User: The target is a Cro/CI family transcriptional regulator from Pseudomonas.

Target sequence: MISENCGVADSIRLPLDEFARGRQDAAAKDLGVRQAAISKALRVGRTIFVTRHADGSCSAFEERPFPSQRVGGAA

Starting binder: SNDKIIFERFREKDGKTIRDKVIIDLKNKVARVKRFISKDGKKSILEVVFHFDGMEESKYEEYAKEFFKEFDEEFDQ

Computed backbone of the complex, before any changes:
Amino acid sequence: MISENCGVADSIRLPLDEFARGRQDAAAKDLGVRQAAISKALRVGRTIFVTRHADGSCSAFEERPFPSQRVGGAA
Amino acid sequence: SNDKIIFERFREKDGKTIRDKVIIDLKNKVARVKRFISKDGKKSILEVVFHFDGMEESKYEEYAKEFFKEFDEEFDQ
């Protein structure tokens, strides 16, 4: 377990690709989703951050425009 | 002067409880979508913040349906 106190909080925040590297099945269980959802998010290139909280729970956060588009026009 | 609109959805499936909440903040033009998942005492939270610009505020229910649909397709299958 690499969770160390990083100063003020006991939370550790990682990009999803780092959080799930070599452990997609475990990451899916941590987040309460299917492994396929993890694999798809990484393949599509979504920018997702995962936070492991002090109580052992995990949360995932993503910010994006609405409507959701992969690539808009050339601007 | 309510500038926030809230939609919630609760589901229970295979010993897993899922509570979804969408808060549409008209003033700041963001929608905060959270899914709270609990199974066997283990909890996780999935959150997406959508930033919208130029969207019609009178269509907020349609937007909420699209948010829920997107979550179902990406996470719940």
């Amino acid at each position: 377990m690499i969770s160390e106190n990083c100063g003020v909080a006991d939370s550790i925040r990682l990009p999803l690709d780092e959080f799930a590297r070599g452990r997609q099945d475990a990451a899916a269980k941590d987040l309460g989703v299917r492994q396929a959802a993890i694999s798809k998010a990484l393949r599509v290139g979504r920018t997702i951050f995962v936070t492991r909280h002090a109580d052992g729970s995990c949360s995932a956060f993503e910010e994006r425009p609405f409507p959701s588009q992969r690539v808009g026009g050339a601007a | 002067s309510n500038d926030k609109i809230i939609f919630e959805r609760f589901r229970e499936k295979d010993g897993k409880t899922i509570r979804d909440k969408v808060i549409i903040d008209l003033k700041n033009k963001v929608a905060r979508v959270k899914r709270f998942i609990s199974k066997d005492g283990k909890k996780s939270i999935l959150e997406v913040v959508f930033h919208f610009d130029g969207m019609e505020e009178s269509k907020y229910e349609e937007y909420a349906k699209e948010f829920f649909k997107e979550f179902d397709e990406e996470f719940d299958q």

Reply: All structures and binding outcomes here are computational predictions, not measurements.

User: What do F50L, E66D and F67S do to the starting binder?

Reply: Predicted affinity is about the same, so the starting design remains the current lead. On the binder's fourth strand, Leu50 touches target Arg64 and Phe66 as Phe50 did. In the binder's helix, Asp66 and Ser67 largely give up their predecessors' contact with target Phe66, and binder Val48 loses target Glu62. Those contacts appear dispensable in this combination.

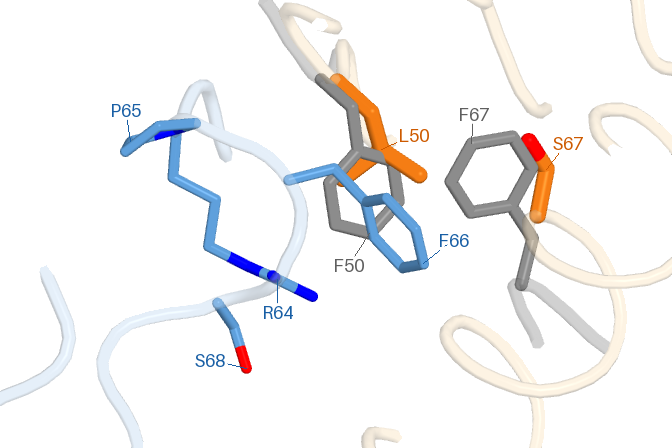
F50L and F67S near target Arg64, Pro65, Phe66 and Ser68, with old side chains gray, new ones orange and target residues blue. In every panel, a dashed line is a polar contact in that particular model; some don't hold up in repeat predictions, and the text doesn't count them.

User: What about E47K with F50W?

Reply: This mutant has lower predicted affinity and is set aside. Lys47, also on the fourth strand, keeps the backbone hydrogen bonds to target Ala60 and Glu62 and still lies against Phe61. Trp50 still meets target Arg64 and Phe66. These preserved contacts don't explain the drop.

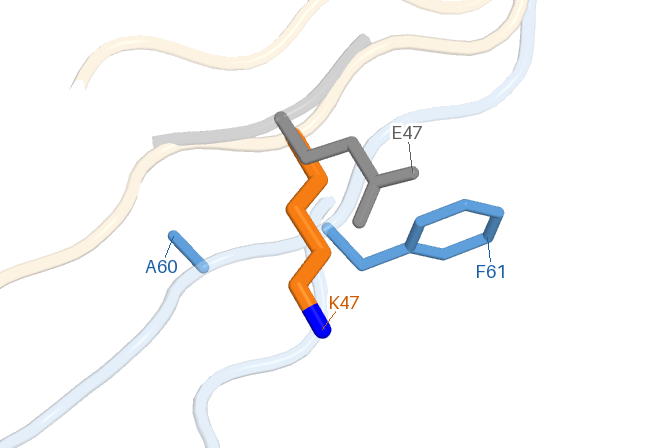
E47K beside target Ala60 and Phe61.

User: How do K16R and F67Y fare?

Reply: Predicted affinity is lower than the current lead's. Lys16, on the binder's second strand, hydrogen-bonds to the backbone of target Gly32, which Arg16 only grazes. Tyr67 leaves target Phe66 and just brushes Arg64. Losing that ring contact was tolerated with Ser67, so the missing hydrogen bond or tyrosine's bulk seems a likelier cause.

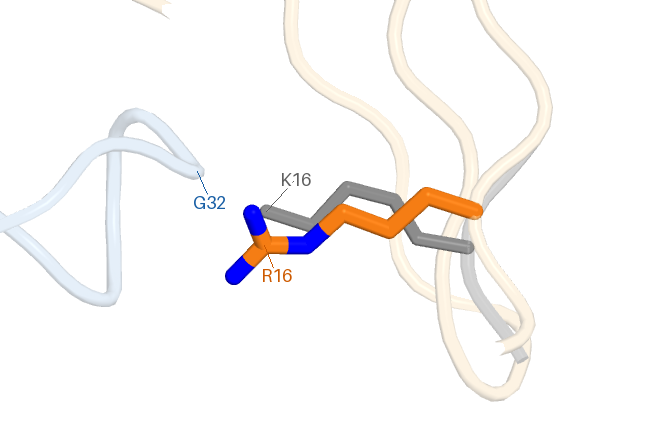
K16R beside target Gly32.

User: And E47W together with F50Q?

Reply: Predicted affinity is far lower. In the current lead, Glu47 pairs with the target's strand and Phe50 rests against target Arg64 and Phe66. The mutant cannot be placed reliably on the target, so its contacts are unknown and neither change can be singled out.

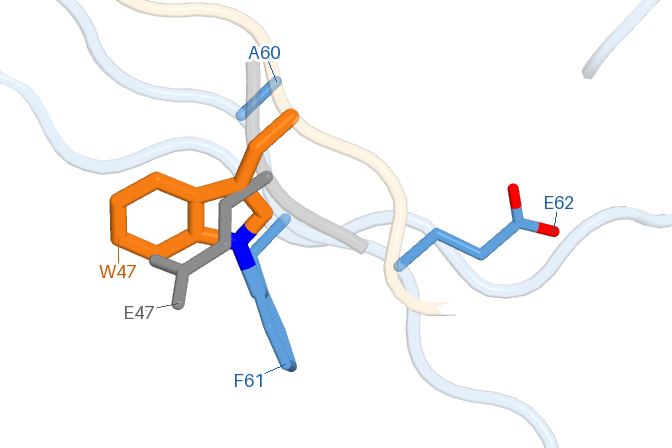
E47W with target Ala60, Phe61 and Glu62.

User: What happens with L46F and E74D?

Reply: The pair lowers predicted affinity. On the fourth strand, Phe46 keeps leucine's contact with target Leu31 and also reaches Val33 and Ala60. In the helix, the shorter Asp74 retains the salt bridge to target Arg46 but loses the one to Arg64. Either change could be responsible, and the wider hydrophobic contact brings no net benefit.

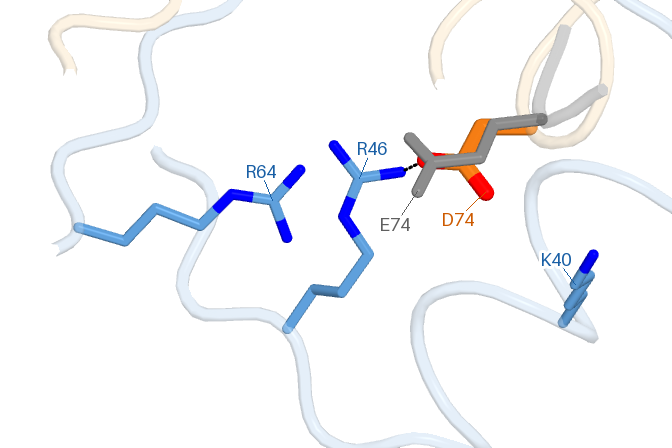
E74D near target Lys40, Arg46 and Arg64.

User: What if E47W comes with H51K?

Reply: The result is much lower predicted affinity, with no dependable bound structure. His51, at the end of the fourth strand, ordinarily hydrogen-bonds to target Glu63 and pairs with the backbone of Arg64 and Phe66. Trp47 is now a recurring suspect, though Lys51 may contribute.

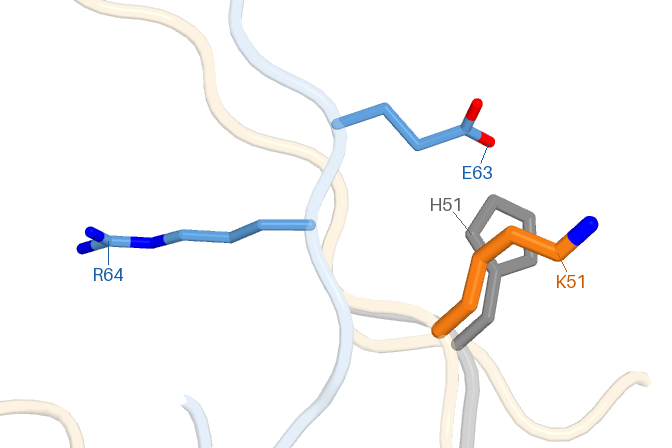
H51K beside target Glu63 and Arg64.

User: How about E47G and F75Y?

Reply: Predicted affinity comes out lower. Gly47 keeps the backbone pairing but has no side chain to lay against target Phe61. Tyr75, just past the binder's helix, preserves the contact with target Val33 and adds a hydrogen bond to Arg46. The lost contact and glycine's flexibility, a poor fit for strands, may outweigh that bond.

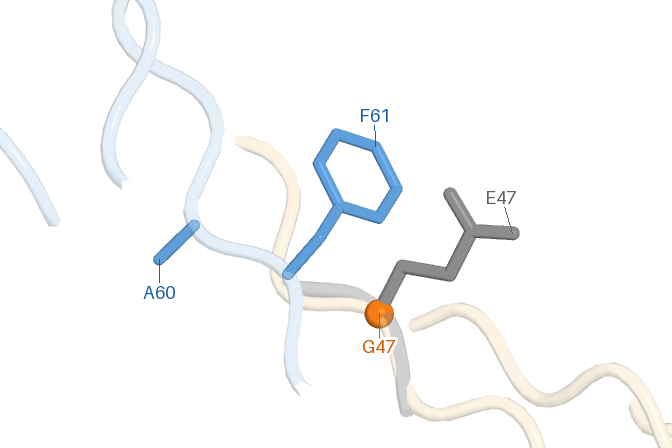
E47G next to target Ala60 and Phe61.

User: What comes of F52M with Y63F?

Reply: Here predicted affinity is lower. Binder Phe52, in the loop after the fourth strand, and Tyr63, in the helix, both touch target Phe66, and neither replacement holds a lasting contact. Binder Gln77 gains target Arg34, while binder Val49 loses target Glu63. A looser enclosure of the target's Phe66 ring is a plausible cause.

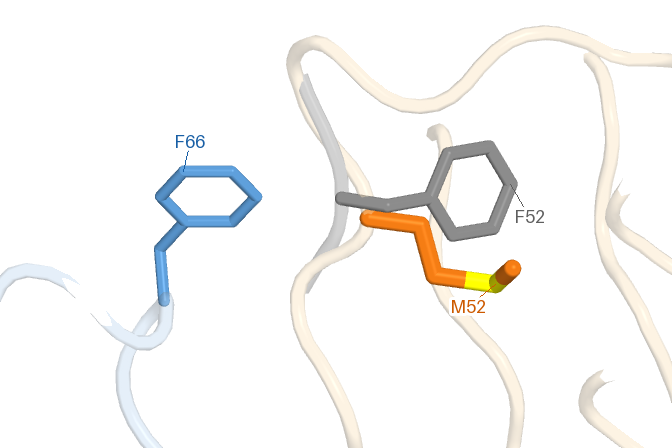
F52M beside target Phe66.

User: And S44K combined with E47W?

Reply: Predicted affinity is far lower, and the bound arrangement is too uncertain to read. Ser44, early in the fourth strand, normally sits against target Leu31 and hydrogen-bonds to its backbone. Every mutant carrying Trp47 drops steeply, suggesting that the bulky ring is unsuitable there, although it never appears alone.

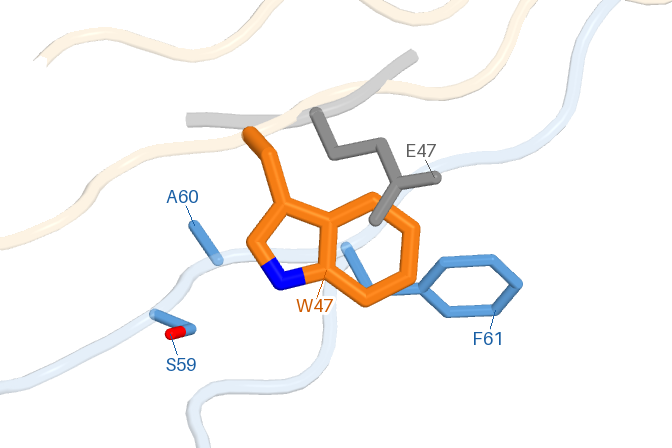
E47W near target Ser59, Ala60 and Phe61.

User: What do V48T and F52Y give?

Reply: Predicted affinity is higher, and this mutant becomes the current lead. On the fourth strand, Thr48 touches target Arg64 where Val48 touched Glu62, and Tyr52 keeps a ring against target Phe66. Binder Glu70 gains contact with that phenylalanine and a hydrogen bond to the backbone of target Ser68, while binder Ile45 loses target Ser59. Threonine keeps valine's strand-friendly branching and adds a hydroxyl that may suit these charged neighbors, but the gain belongs to the pair.

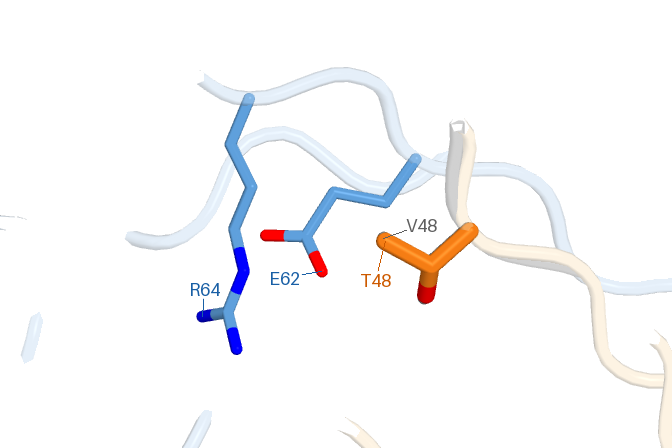
V48T with target Glu62 and Arg64.

User: On that design, what about K16L, S44M and E70K?

Reply: Together they make predicted affinity much lower, leaving no trustworthy placement. Leu16 and Met44 lack the groups that donate hydrogen bonds to the target backbone at Gly32 and Leu31. Lys70 reverses the charge of a helix residue that hydrogen-bonds with target Arg64 and Ser68. Any of these could matter.

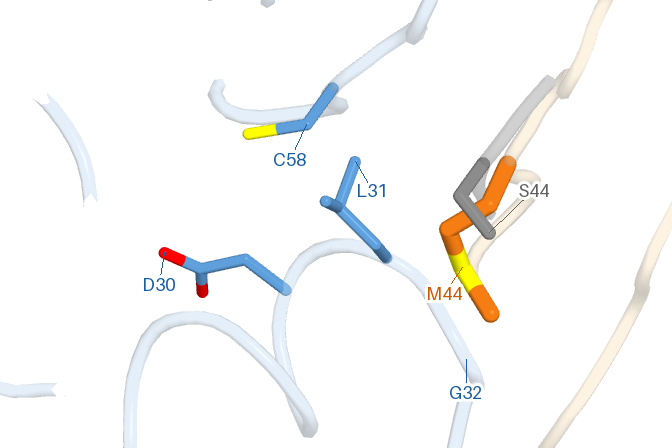
S44M among target Asp30, Leu31, Gly32 and Cys58.

User: How does the mutant with E61P, E73D and E74T do?

Reply: Its predicted affinity is higher, so all three helix changes join the current lead. Binder position 61 makes no persistent target contact either way. Asp73 forms salt bridges with target Lys40 and Arg46, which Glu73 did not. Glu74 bridged to target Arg46 and Arg64 but sat near the negative Glu62, whereas Thr74 hydrogen-bonds to each of them.

Binder Thr48 now hydrogen-bonds to target Glu62 too, and binder His51 settles against target Glu63, though Glu70 loses its bond to the target's Ser68 backbone. The new salt bridges and relief of charge repulsion could both contribute.

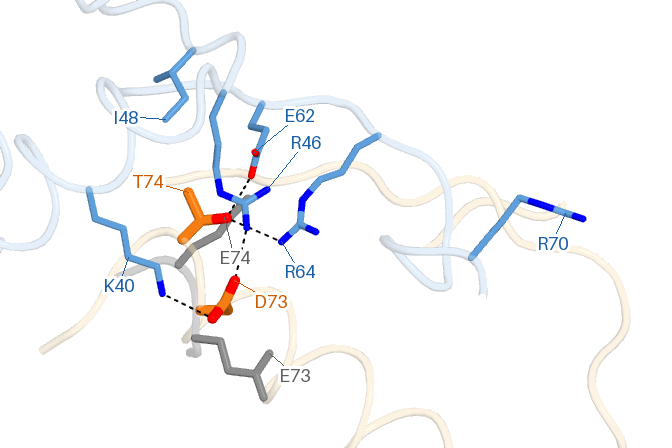
E73D and E74T with target residues including Lys40, Arg46, Glu62 and Arg64.

User: What is the effect of V30T, G54K and K69S?

Reply: Predicted affinity is essentially unchanged, and the current lead stays. These binder positions lie in the third strand, a loop and the helix, respectively. None consistently touches the target before or after, which fits the outcome.

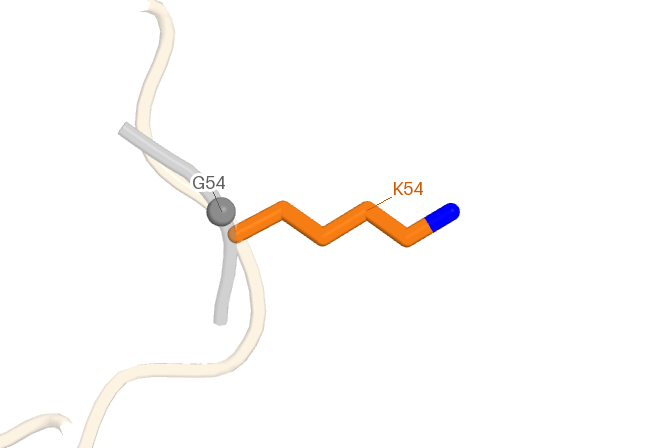
G54K, with no target residue near enough to draw.

User: And Y52F with T74R?

Reply: That gives far lower predicted affinity. Phe52 still meets target Phe66. Arg74 forms a salt bridge with target Glu62 but brings positive charge close to Arg46 and Arg64. Binder Thr48 also loses target Glu62, and binder Glu70 loses its hydrogen bond to target Arg64. Repulsion among the arginines is a likely factor, though removing the tyrosine hydroxyl may also count.

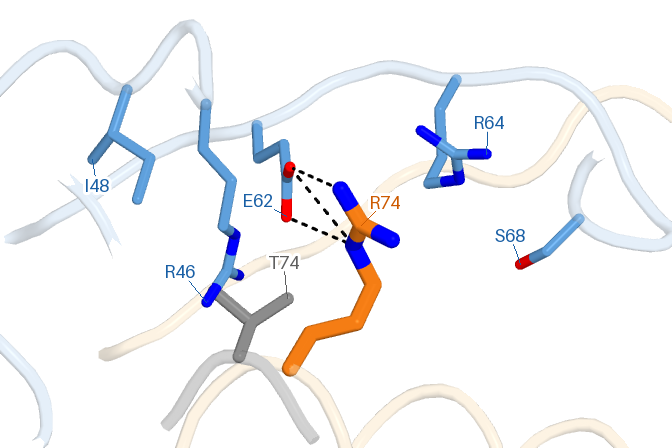
T74R amid target Arg46, Ile48, Glu62, Arg64 and Ser68.

User: What about E47D and E70L?

Reply: Against the current lead, predicted affinity is much lower. Asp47 preserves the backbone pairing and the contact with target Phe61. Leu70 still touches target Phe66 but gives up the salt bridge and hydrogen bond to Arg64. Binder Thr48 trades its hydrogen bond with target Glu62 for contact with Arg64, and binder Val49 and Glu66 lose target Glu63 and Phe66, respectively. The missing acid at 70 may be the cause, though aspartate is also a weaker strand former than glutamate.

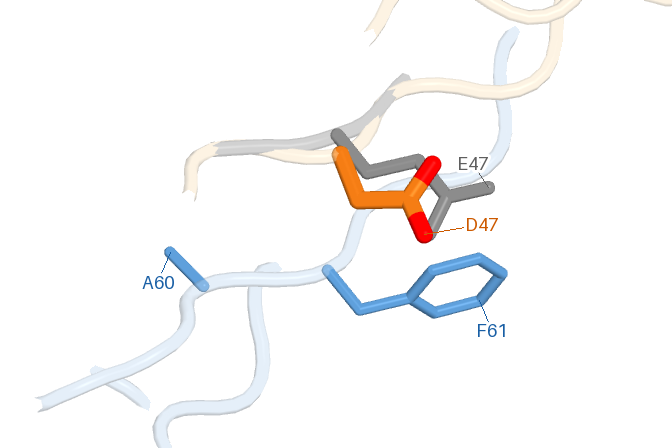
E47D beside target Ala60 and Phe61.

User: How do F50Y, T74S and Q77N turn out?

Reply: Predicted affinity holds about level, so the changes are not kept. Tyr50 retains the contacts with target Arg64 and Phe66, and the binder's terminal residue 77 only skims target Arg34 either way. Ser74 has just a backbone hydrogen bond with target Arg46. Binder Thr48 shifts from target Glu62 to Arg64, and binder Val49 loses target Glu63, while binder Ile45 and Glu70 regain target Ser59 and the Ser68 backbone. Thr74's wider hydrogen bonding thus seems dispensable, or is compensated here.

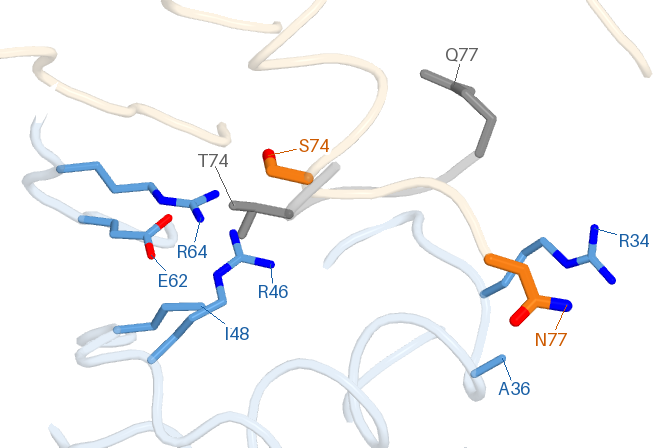
T74S and Q77N with target residues including Arg34, Arg46, Glu62 and Arg64.

User: Which design is best overall?

Reply: The one carrying V48T, F52Y, E61P, E73D and E74T. Its predicted affinity is far higher than the starting binder's, and its interface is modelled with confidence.

Final sequence: SNDKIIFERFREKDGKTIRDKVIIDLKNKVARVKRFISKDGKKSILETVFHYDGMEESKYPEYAKEFFKEFDDTFDQ

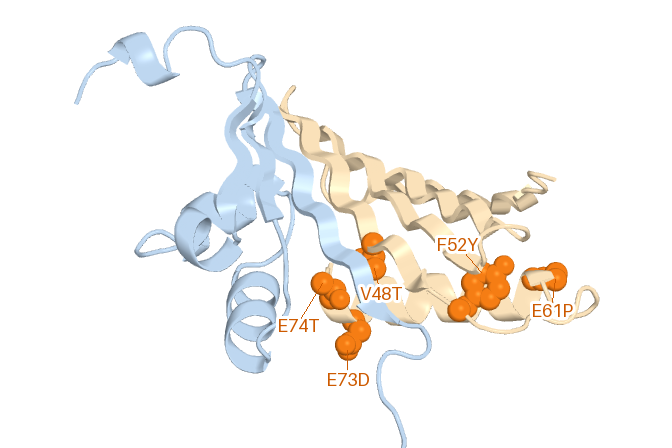
The final complex, with the target pale blue, the binder pale orange and side chains that differ from the start as orange spheres.

User: What does this target want from a binder?

Reply: The predictions favor a strand that pairs with the target's backbone from Cys58 to Phe66, through binder Ile45, Glu47, Val49 and His51. Glutamate is the preferred residue at 47, beside target Phe61. Binder Lys16 and Ser44 donate hydrogen bonds to the target backbone at Gly32 and Leu31, while binder Lys42 pairs with target Asp30.

Around target Phe66, they favor an aromatic ring at binder position 52, tyrosine in the best design, and accept phenylalanine, leucine or tyrosine at 50. Facing target Lys40, Arg46 and Arg64, they favor acids at binder positions 70 and 73. Where target Glu62 interrupts that positive patch, small neutral hydroxyl side chains fare best: threonine at binder position 48, and threonine or serine at 74.

The predictions disfavor mutants that replace binder Glu47, especially with tryptophan, remove the acid at 70, put arginine at 74, or give up Lys16 or Ser44. Because the changes always come in groups, each single-position preference remains an inference.